A binder for this site on a pentapeptide repeat-containing protein faces a mixed chemical problem: it has to cover exposed hydrophobic side chains while accommodating the charged and polar groups among them.

Target sequence: MMKMMLKSGIFPSILTVFENRAGLITLKICLKRIDSWPSLTRVVHTLTHVPPSEELMSDQDDSPVPIDWSFQSKIDQDLRDSDLQNANLRRAILDGSNLKGSNLSGADLRNASLVGTDLMKCALDGADLRGARLTKAKLNLSNFQDAKLDGADLRGVRGRYAIWRRANWWDAKMNDDLRKALSKKWPKPE

Starting minibinder, 85 residues in three helices: MSLINLLRFVKNILTILPEAEAGYPGVGPGPIDPEVQRQFIEKGKKVLNKFKEVVKSKGENAEKLIKELKKEAEKLSKFIDKNIK

Folding the sequences together gives this model.
């Protein structure tokens, strides 16, 4: 279903719908058959996979260069609500920074330092966090679905309402209390 | 809050709220305050119900409902910042 909607080009029109009343009417007509929370999840997923302005203004093969902060030091900075989707953050130093509410979906964070970083309400789905240092980070209401965590350091993190579905948390370093909680709720597959 | 960030926030609440209702608060300092958890669930439902109204609304009404959704989402976001540790 999602693939067919993207292929048909309906989604660029649907995204314009939120900024255009005629388009919003079209979205509601398509969604009159949706009467459950899982159906609304599909809508939201579709709407959030298209960058807000770049995708609507470019041809089909336009691939804007992702933000590259690799090797950069951004310590103790206010970076709230940043759009860092697919950004290159390899070996970046973000210690103590406030990234609350930011989109890091698909970002490359390999070996980045995120010590004491505020990641509350962040999207990190599909992010590559292998070898990243997240010690004492705030992860409340963050989404790590499908994240890669091999060798990541999660000691001292706060994670109320964080989502770990399909993330390999078992390959990360963490305190025993977090390990026990994750084993119970998000057990290793098999 | 921009429209795309609002939608991402709604996506997170759609994912998180069933886990909170099932009693999973995640790992934090000590037990979660039952009143905080109850209020999170209540405010989360308000956001999701308003989003459902936006999805089902007619065009003339949609701009009003989107504004109301932003307001509810901002209230929940501030509640989270203050109370979820």
């Amino acid at each position: 279903m999602m693939k067919m909607m993207l292929k048909s080009g309906i989604f660029p029109s649907i995204l314009t719908v939120f900024e255009n009343r005629a388009g919003l009417i079209t979205l509601k007509i398509c969604l009159k058959r949706i009467d459950s929370w899982p159906s609304l999840t599909r809508v939201v997923h579709t709407l959030t996979h298209v960058p807000p302005s770049e995708e609507l203004m470019s041809d089909q093969d336009d691939s804007p260069v992702p933000i590259d902060w690799s090797f950069q030091s951004k310590i103790d900075q206010d970076l709230r609500d940043s759009d860092l989707q697919n950004a290159n953050l390899r070996r970046a130093i973000l210690d103590g920074s406030n990234l609350k509410g930011s989109n890091l979906s698909g970002a490359d964070l390999r070996n980045a330092s995120l010590v004491g970083t505020d990641l509350m309400k962040c999207a990190l789905d599909g992010a590559d966090l292998r070898g990243a240092r997240l010690t004492k980070a705030k992860l409340n209401l963050s989404n790590f679905q499908d994240a890669k965590l091999d060798g990541a350091d999660l000691r001292g993190v706060r994670g109320r309402y964080a989502i770990w579905r399909r993330a390999n948390w078992w390959d990360a370093k963490m305190n025993d209390d977090l390990r026990k909680a994750l084993s119970k709720k998000w057990p290793k597959p098999e | 809050m921009s429209l795309i960030n609002l939608l991402r926030f709604v996506k997170n609440i759609l994912t998180i709220l069933p886990e909170a209702e099932a009693g999973y608060p995640g790992v934090g300092p000590g037990p979660i305050d039952p009143e905080v958890q109850r209020q999170f669930i209540e405010k989360g439902k308000k956001v999701l119900n308003k989003f459902k109204e936006v999805v089902k609304s007619k065009g003339e009404n949609a701009e009003k409902l989107i504004k109301e959704l932003k307001k509810e989402a901002e209230k929940l976001s501030k509640f989270i910042d203050k109370n979820i540790k």

All structures and changes in binding here come from computation, not experiment. Each step mutates the parent sequence, the best binder so far. Target residues are labelled as such; all others belong to the binder.

## Step 1: Gln37Val and Lys56Glu

Both mutations lie in helix 2, where Gln37 grazes target Tyr161 and Lys56 has no lasting contact. Predicted binding drops. In a shifted pose, Val37 still only grazes target Tyr161, Glu56 brushes target Ile10, and Ile80 leaves target Lys121. Neither new side chain appears to repay the lost packing.

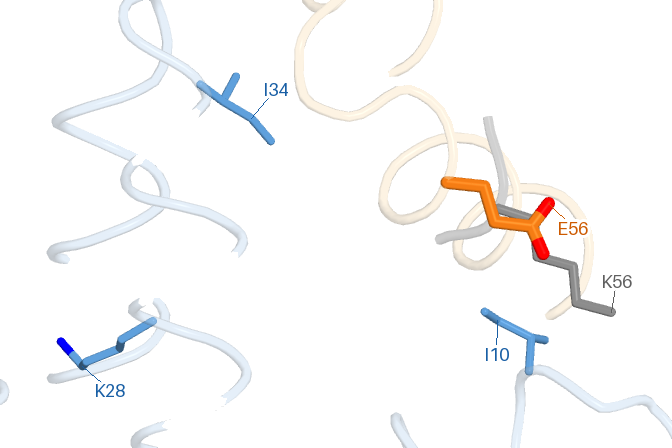
Lys56Glu, with the old side chain in gray, the new in orange, and target Ile10, Lys28 and Ile34 in blue. Throughout, dashed lines are the polar contacts of just the one model drawn; the discussion ignores those that don't recur across predictions.

## Step 2: Gly59Phe and Ile84Tyr

Loop residue Gly59 has no steady target partner, while Ile84, near the C-terminus, rests against target Leu141, Arg160 and Tyr161. The direction of computed binding is steeply downward. The variant cannot be placed reliably, so contacts offer no explanation. Tyrosine may crowd its site, or the loop may need glycine's flexibility.

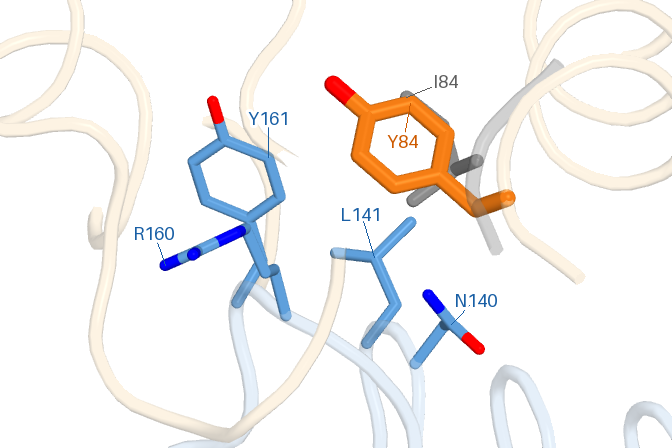
Ile84Tyr with target Asn140, Leu141, Arg160 and Tyr161.

## Step 3: Gly26Trp and Ser57Trp

Gly26, in the loop after helix 1, skims target Gly159, Arg160 and Tyr161; Ser57 in helix 2 makes no stable contact. The variant's affinity is estimated to be lower than the parent's. Trp26 packs against target Arg158, Gly159, Arg160 and Leu178, while Trp57 finds no partner. Pro25 loses its backbone hydrogen bond to target Tyr161, suggesting that added bulk displaces the loop.

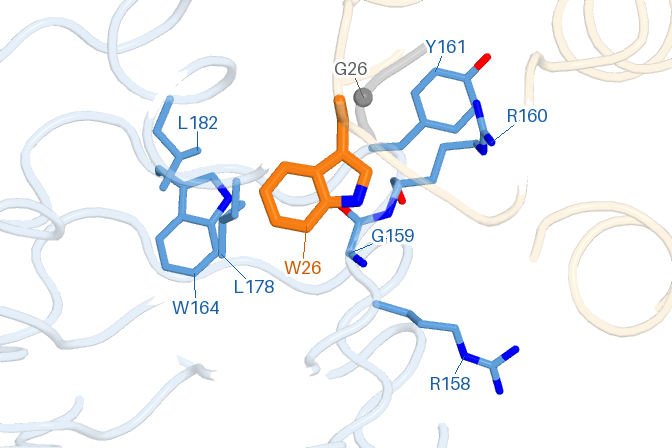
Gly26Trp near target Arg158, Gly159, Arg160 and Leu178, with the old binder laid onto the new pose.

## Step 4: Leu14Val and Lys85Trp

Leu14 in helix 1 lacks a steady contact, and the backbone of terminal Lys85 hydrogen-bonds to target Asn140 and Arg160. These mutations are predicted to render the binder less potent. Val14 meets target Leu40 and Thr41, and Trp85 adds packing against target Arg158. However, the pose shifts, separating Ile16 from target Leu141 and breaking Pro25's bond to target Tyr161, which may outweigh the gains.

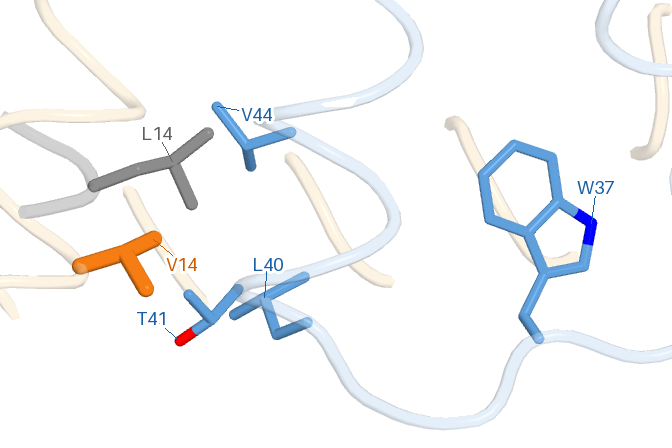
Leu14Val with target Trp37, Leu40, Thr41 and Val44.

## Step 5: Arg8Glu and Glu63Asn

Arg8 in helix 1 lies against target Asn103; Glu63 in helix 3 has no regular partner. The modelled complex is about as tight as before, and the parent stays. Glu8 touches target Ala123 but sits near the like charge of target Asp125. New contacts, including Leu7 with target Val44, may offset that repulsion.

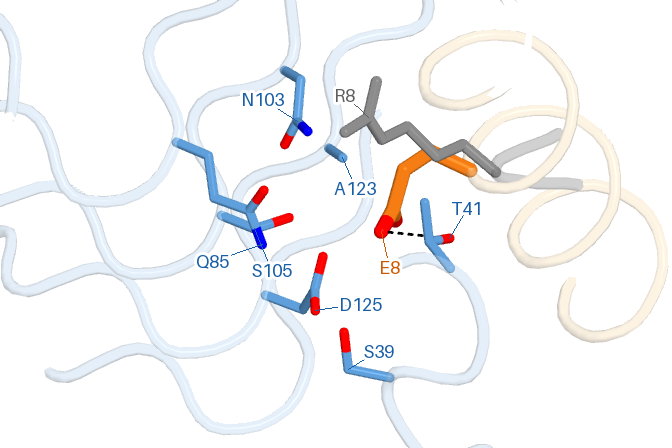
Arg8Glu with target Asn103, Ala123 and Asp125.

## Step 6: Pro25Glu and Gly30Glu

Both loop residues hydrogen-bond through their backbones, Pro25 to target Tyr161 and Gly30 to target Arg160. The resulting binder is predicted to be far tighter and becomes the parent sequence. Both bonds persist, and Glu25 adds a salt bridge to target Arg160. Tyr24 gains packing against target Tyr161 and Ala162, and Gln37 hydrogen-bonds to that tyrosine. Charge pairing plausibly seats the loop on this basic patch, though neither mutation is tested alone.

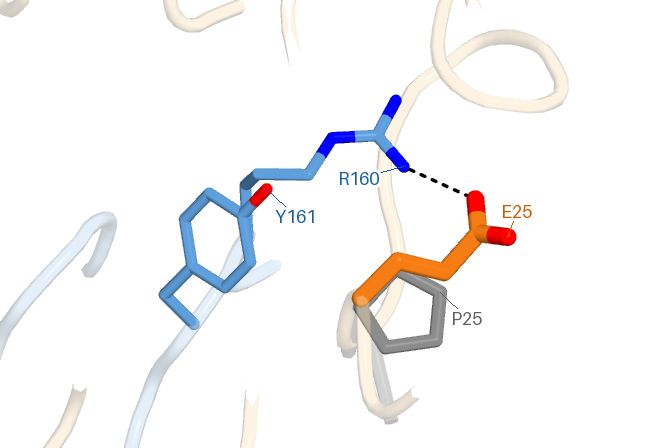
Pro25Glu with target Arg160 and Tyr161.

## Step 7: Asn5Asp and Glu19Asp

In helix 1, Asn5 brushes target Asp81, while Glu19 forms salt bridges with target Arg165 and Lys185 and leans on target Trp186. Predicted binding falls sharply. Asp5 holds no contact, Asp19 retains only target Lys185, and Ile16 leaves target Leu141 and Ile163. Aspartate is probably too short to span both basic residues, and Asp5 may also be repelled by target Asp81.

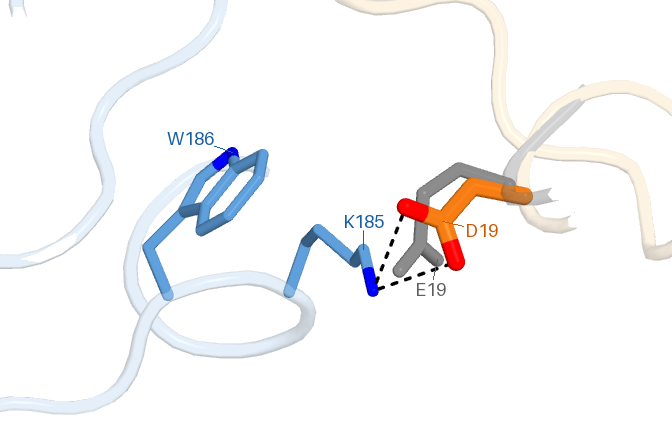
Glu19Asp with target Lys185 and Trp186, the old binder superimposed on the new pose.

## Step 8: Glu25Pro and Gly28Ser

Glu25 pairs with target Arg160 and the backbone of target Tyr161; nearby Gly28 skims target Arg158 and Arg160. Computed binding heads steeply downward. Ser28 hydrogen-bonds to target Arg160, but Pro25 has no steady contact and Tyr24 lets go of target Ala162. This supports a role for the Glu25 salt bridge, although serine may also distort the loop.

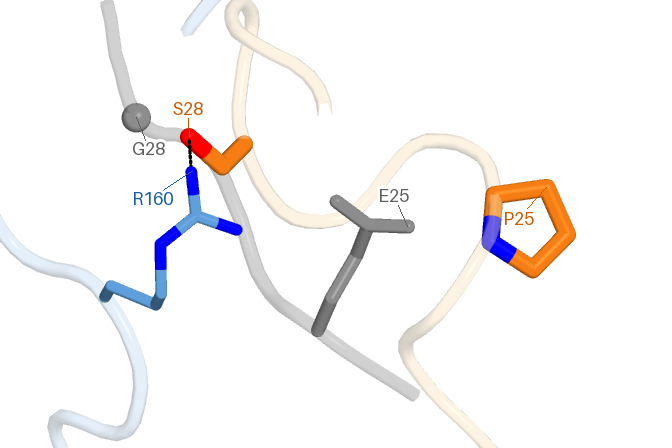
Glu25Pro and Gly28Ser with target Arg160, the old binder overlaid on the new pose.

## Step 9: Pro31Glu and Lys85Ser

Loop residue Pro31 lightly touches target Arg160, and Lys85 now only grazes target Asn140 and Arg160. Affinity is estimated to be below the parent's. The pose shifts, Glu31 forms no salt bridge, and the Ser85 backbone bonds to target Arg160. These contacts do not explain the decline.

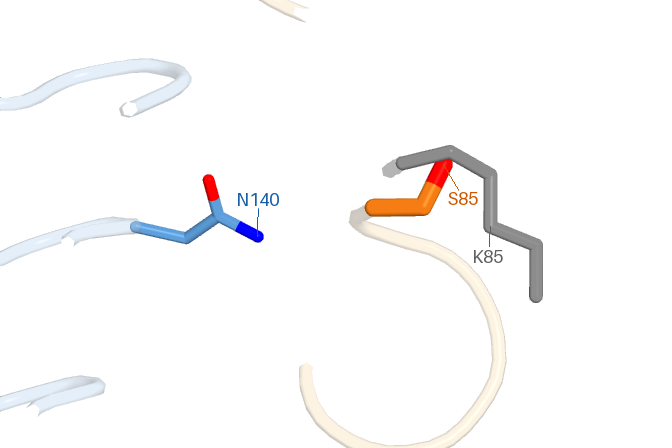
Lys85Ser with target Asn140.

## Step 10: Ile4Phe and Lys56Met

Ile4 in helix 1 rests on target Leu40, while Lys56 has no settled partner. The mutations are expected to leave the binder about equally potent, and are not kept. Phe4 just reaches target Asn103, Met56 stays unengaged, and Arg8 loses the salt bridge it makes to target Asp83 in the parent. The lost contacts seem to contribute little here.

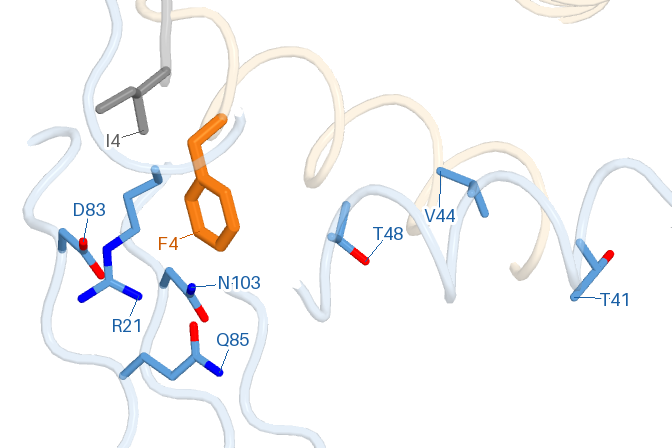
Ile4Phe with target Arg21, Val44, Asp83 and Asn103.

## Step 11: Arg8Tyr and Asn12Asp

Arg8 pairs with target Asp83 and touches target Asn103; a helical turn away, Asn12 hydrogen-bonds to the backbone of target Lys121. The modelled complex is about as tight as with the parent, which is retained. Tyr8 hydrogen-bonds to target Gln85 and lies across target Asn103, Ser105 and Ala123. Asp12 bonds to target Asn143 but approaches target Asp125, so new contacts and repulsion may roughly cancel.

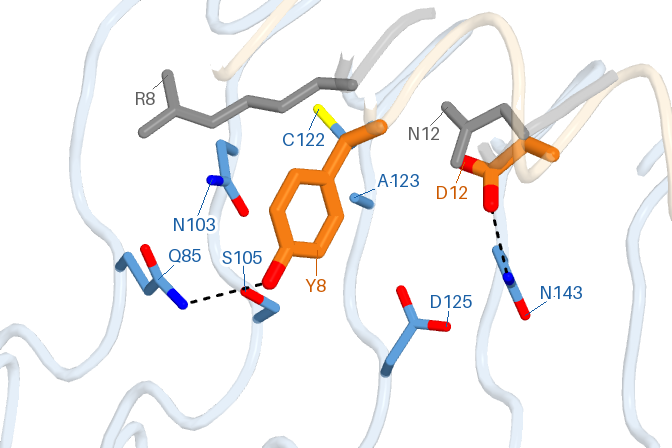
Arg8Tyr and Asn12Asp with target Gln85, Asn103, Asp125 and Asn143.

## Step 12: Leu3Ile and Tyr24Thr

Leu3 in helix 1 grazes target Val44. Loop residue Tyr24 nestles among target Tyr161, Ala162, Lys185 and Trp186, hydrogen-bonding to the alanine backbone and the tryptophan. This variant is predicted to be a far looser binder. Ile3 meets target Leu24, while Thr24 keeps only target Lys185. The salt bridges from Glu19 to target Arg165 and Glu25 to target Arg160 also break, suggesting that the large phenol ring anchors this region.

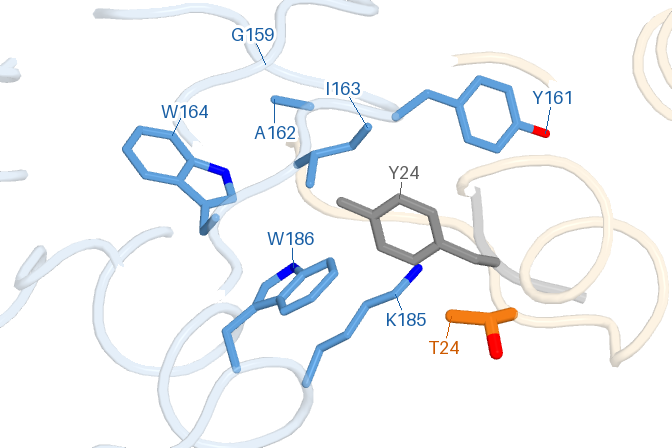
Tyr24Thr with target Tyr161, Ala162, Lys185 and Trp186.

## Step 13: Ile4Val and Gly28Trp

Ile4 contacts target Leu40, and Gly28 passes lightly over target Arg158 and Arg160. Predicted binding drops. Val4 keeps its partner and Trp28 packs against both arginines, but Val27 loses its backbone bond to target Arg160. As in step 3, replacing a loop glycine with tryptophan may cost more in backbone fit than it earns in packing.

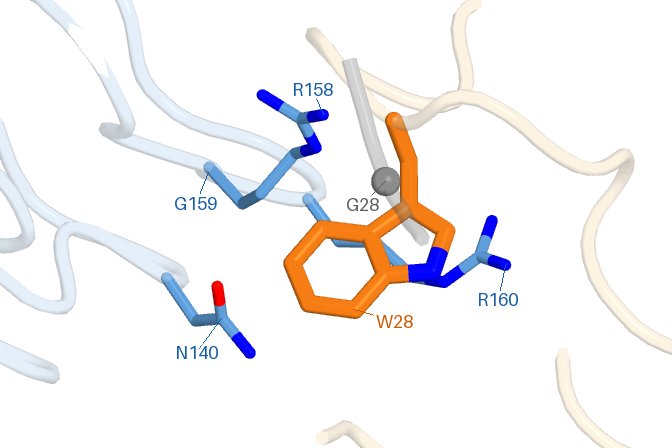
Gly28Trp with target Asn140, Arg158, Gly159 and Arg160.

## Step 14: Asn12Leu and Thr15Ile

In helix 1, Asn12 bonds to the backbone of target Lys121, and Thr15 sits on target Ile163. Computed binding moves upward, making this the new parent sequence. Leu12 packs against target Lys121 and Leu141, and Ile15 stays on target Ile163. In the shifted pose, Ile4 reaches target Arg21, and Leu7 meets target Phe18 and Leu47. A more hydrophobic helix face probably suits this surface, though the credit cannot be divided between the mutations.

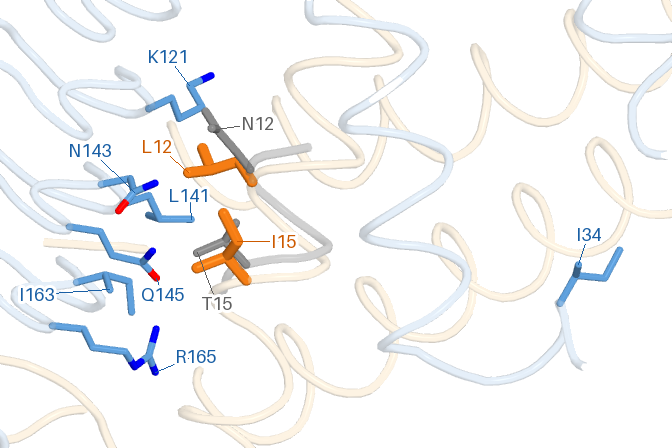
Asn12Leu and Thr15Ile with target Lys121, Leu141 and Ile163.

## Step 15: Leu12His and Glu25Gln

Leu12 lies against target Lys121 and Leu141, and Glu25 engages target Arg160 and Tyr161. The modelled complex is likely looser than with the parent. His12 contacts target Leu141, Ser142, Asn143 and Ile163 and bonds to the backbone of target Tyr161, while Leu3 and Leu7 leave target Phe18. Gln25 replaces the salt bridge to target Arg160 with a hydrogen bond. Either the missing charge or the shifted helix could be responsible.

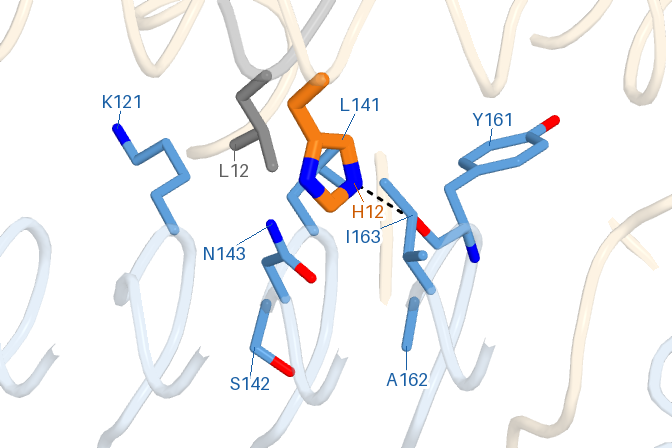
Leu12His with target Lys121, Leu141, Asn143 and Tyr161.

## What the predictions favor

The best design carries Pro25Glu and Gly30Glu from step 6 and Asn12Leu and Thr15Ile from step 14. Its interface is modelled with confidence, and its predicted binding is far better than at the start.

Final sequence: MSLINLLRFVKLILIILPEAEAGYEGVGPEPIDPEVQRQFIEKGKKVLNKFKEVVKSKGENAEKLIKELKKEAEKLSKFIDKNIK

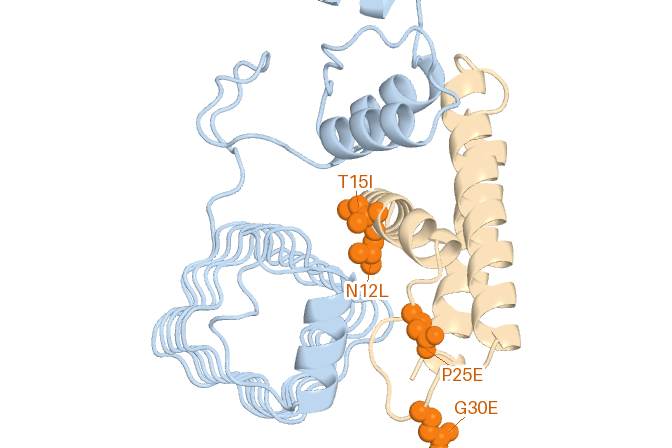
The final complex, with the target pale blue, the binder pale orange, and side chains that differ from the start as orange spheres.

The predictions favor hydrophobic side chains over target Leu141, Tyr161 and Ile163, supplied here by Leu12, Ile15, Ile16, Phe40 and Ile84. Beside this patch, they favor glutamates that reach basic partners: Glu19 for target Arg165 and Lys185, and Glu25 for target Arg160. Position 24 appears to need tyrosine's combination of packing and hydrogen bonding, while glycines at 26 and 28 seem to let the loop pair with the target backbone. Positions 4 and 8 look more tolerant.

Because the mutations come in pairs, these preferences are inferences. They argue against shortening residue 19 or 24, removing the charge at 25, enlarging residue 84, or adding bulk to the loop at the expense of its backbone hydrogen bonds.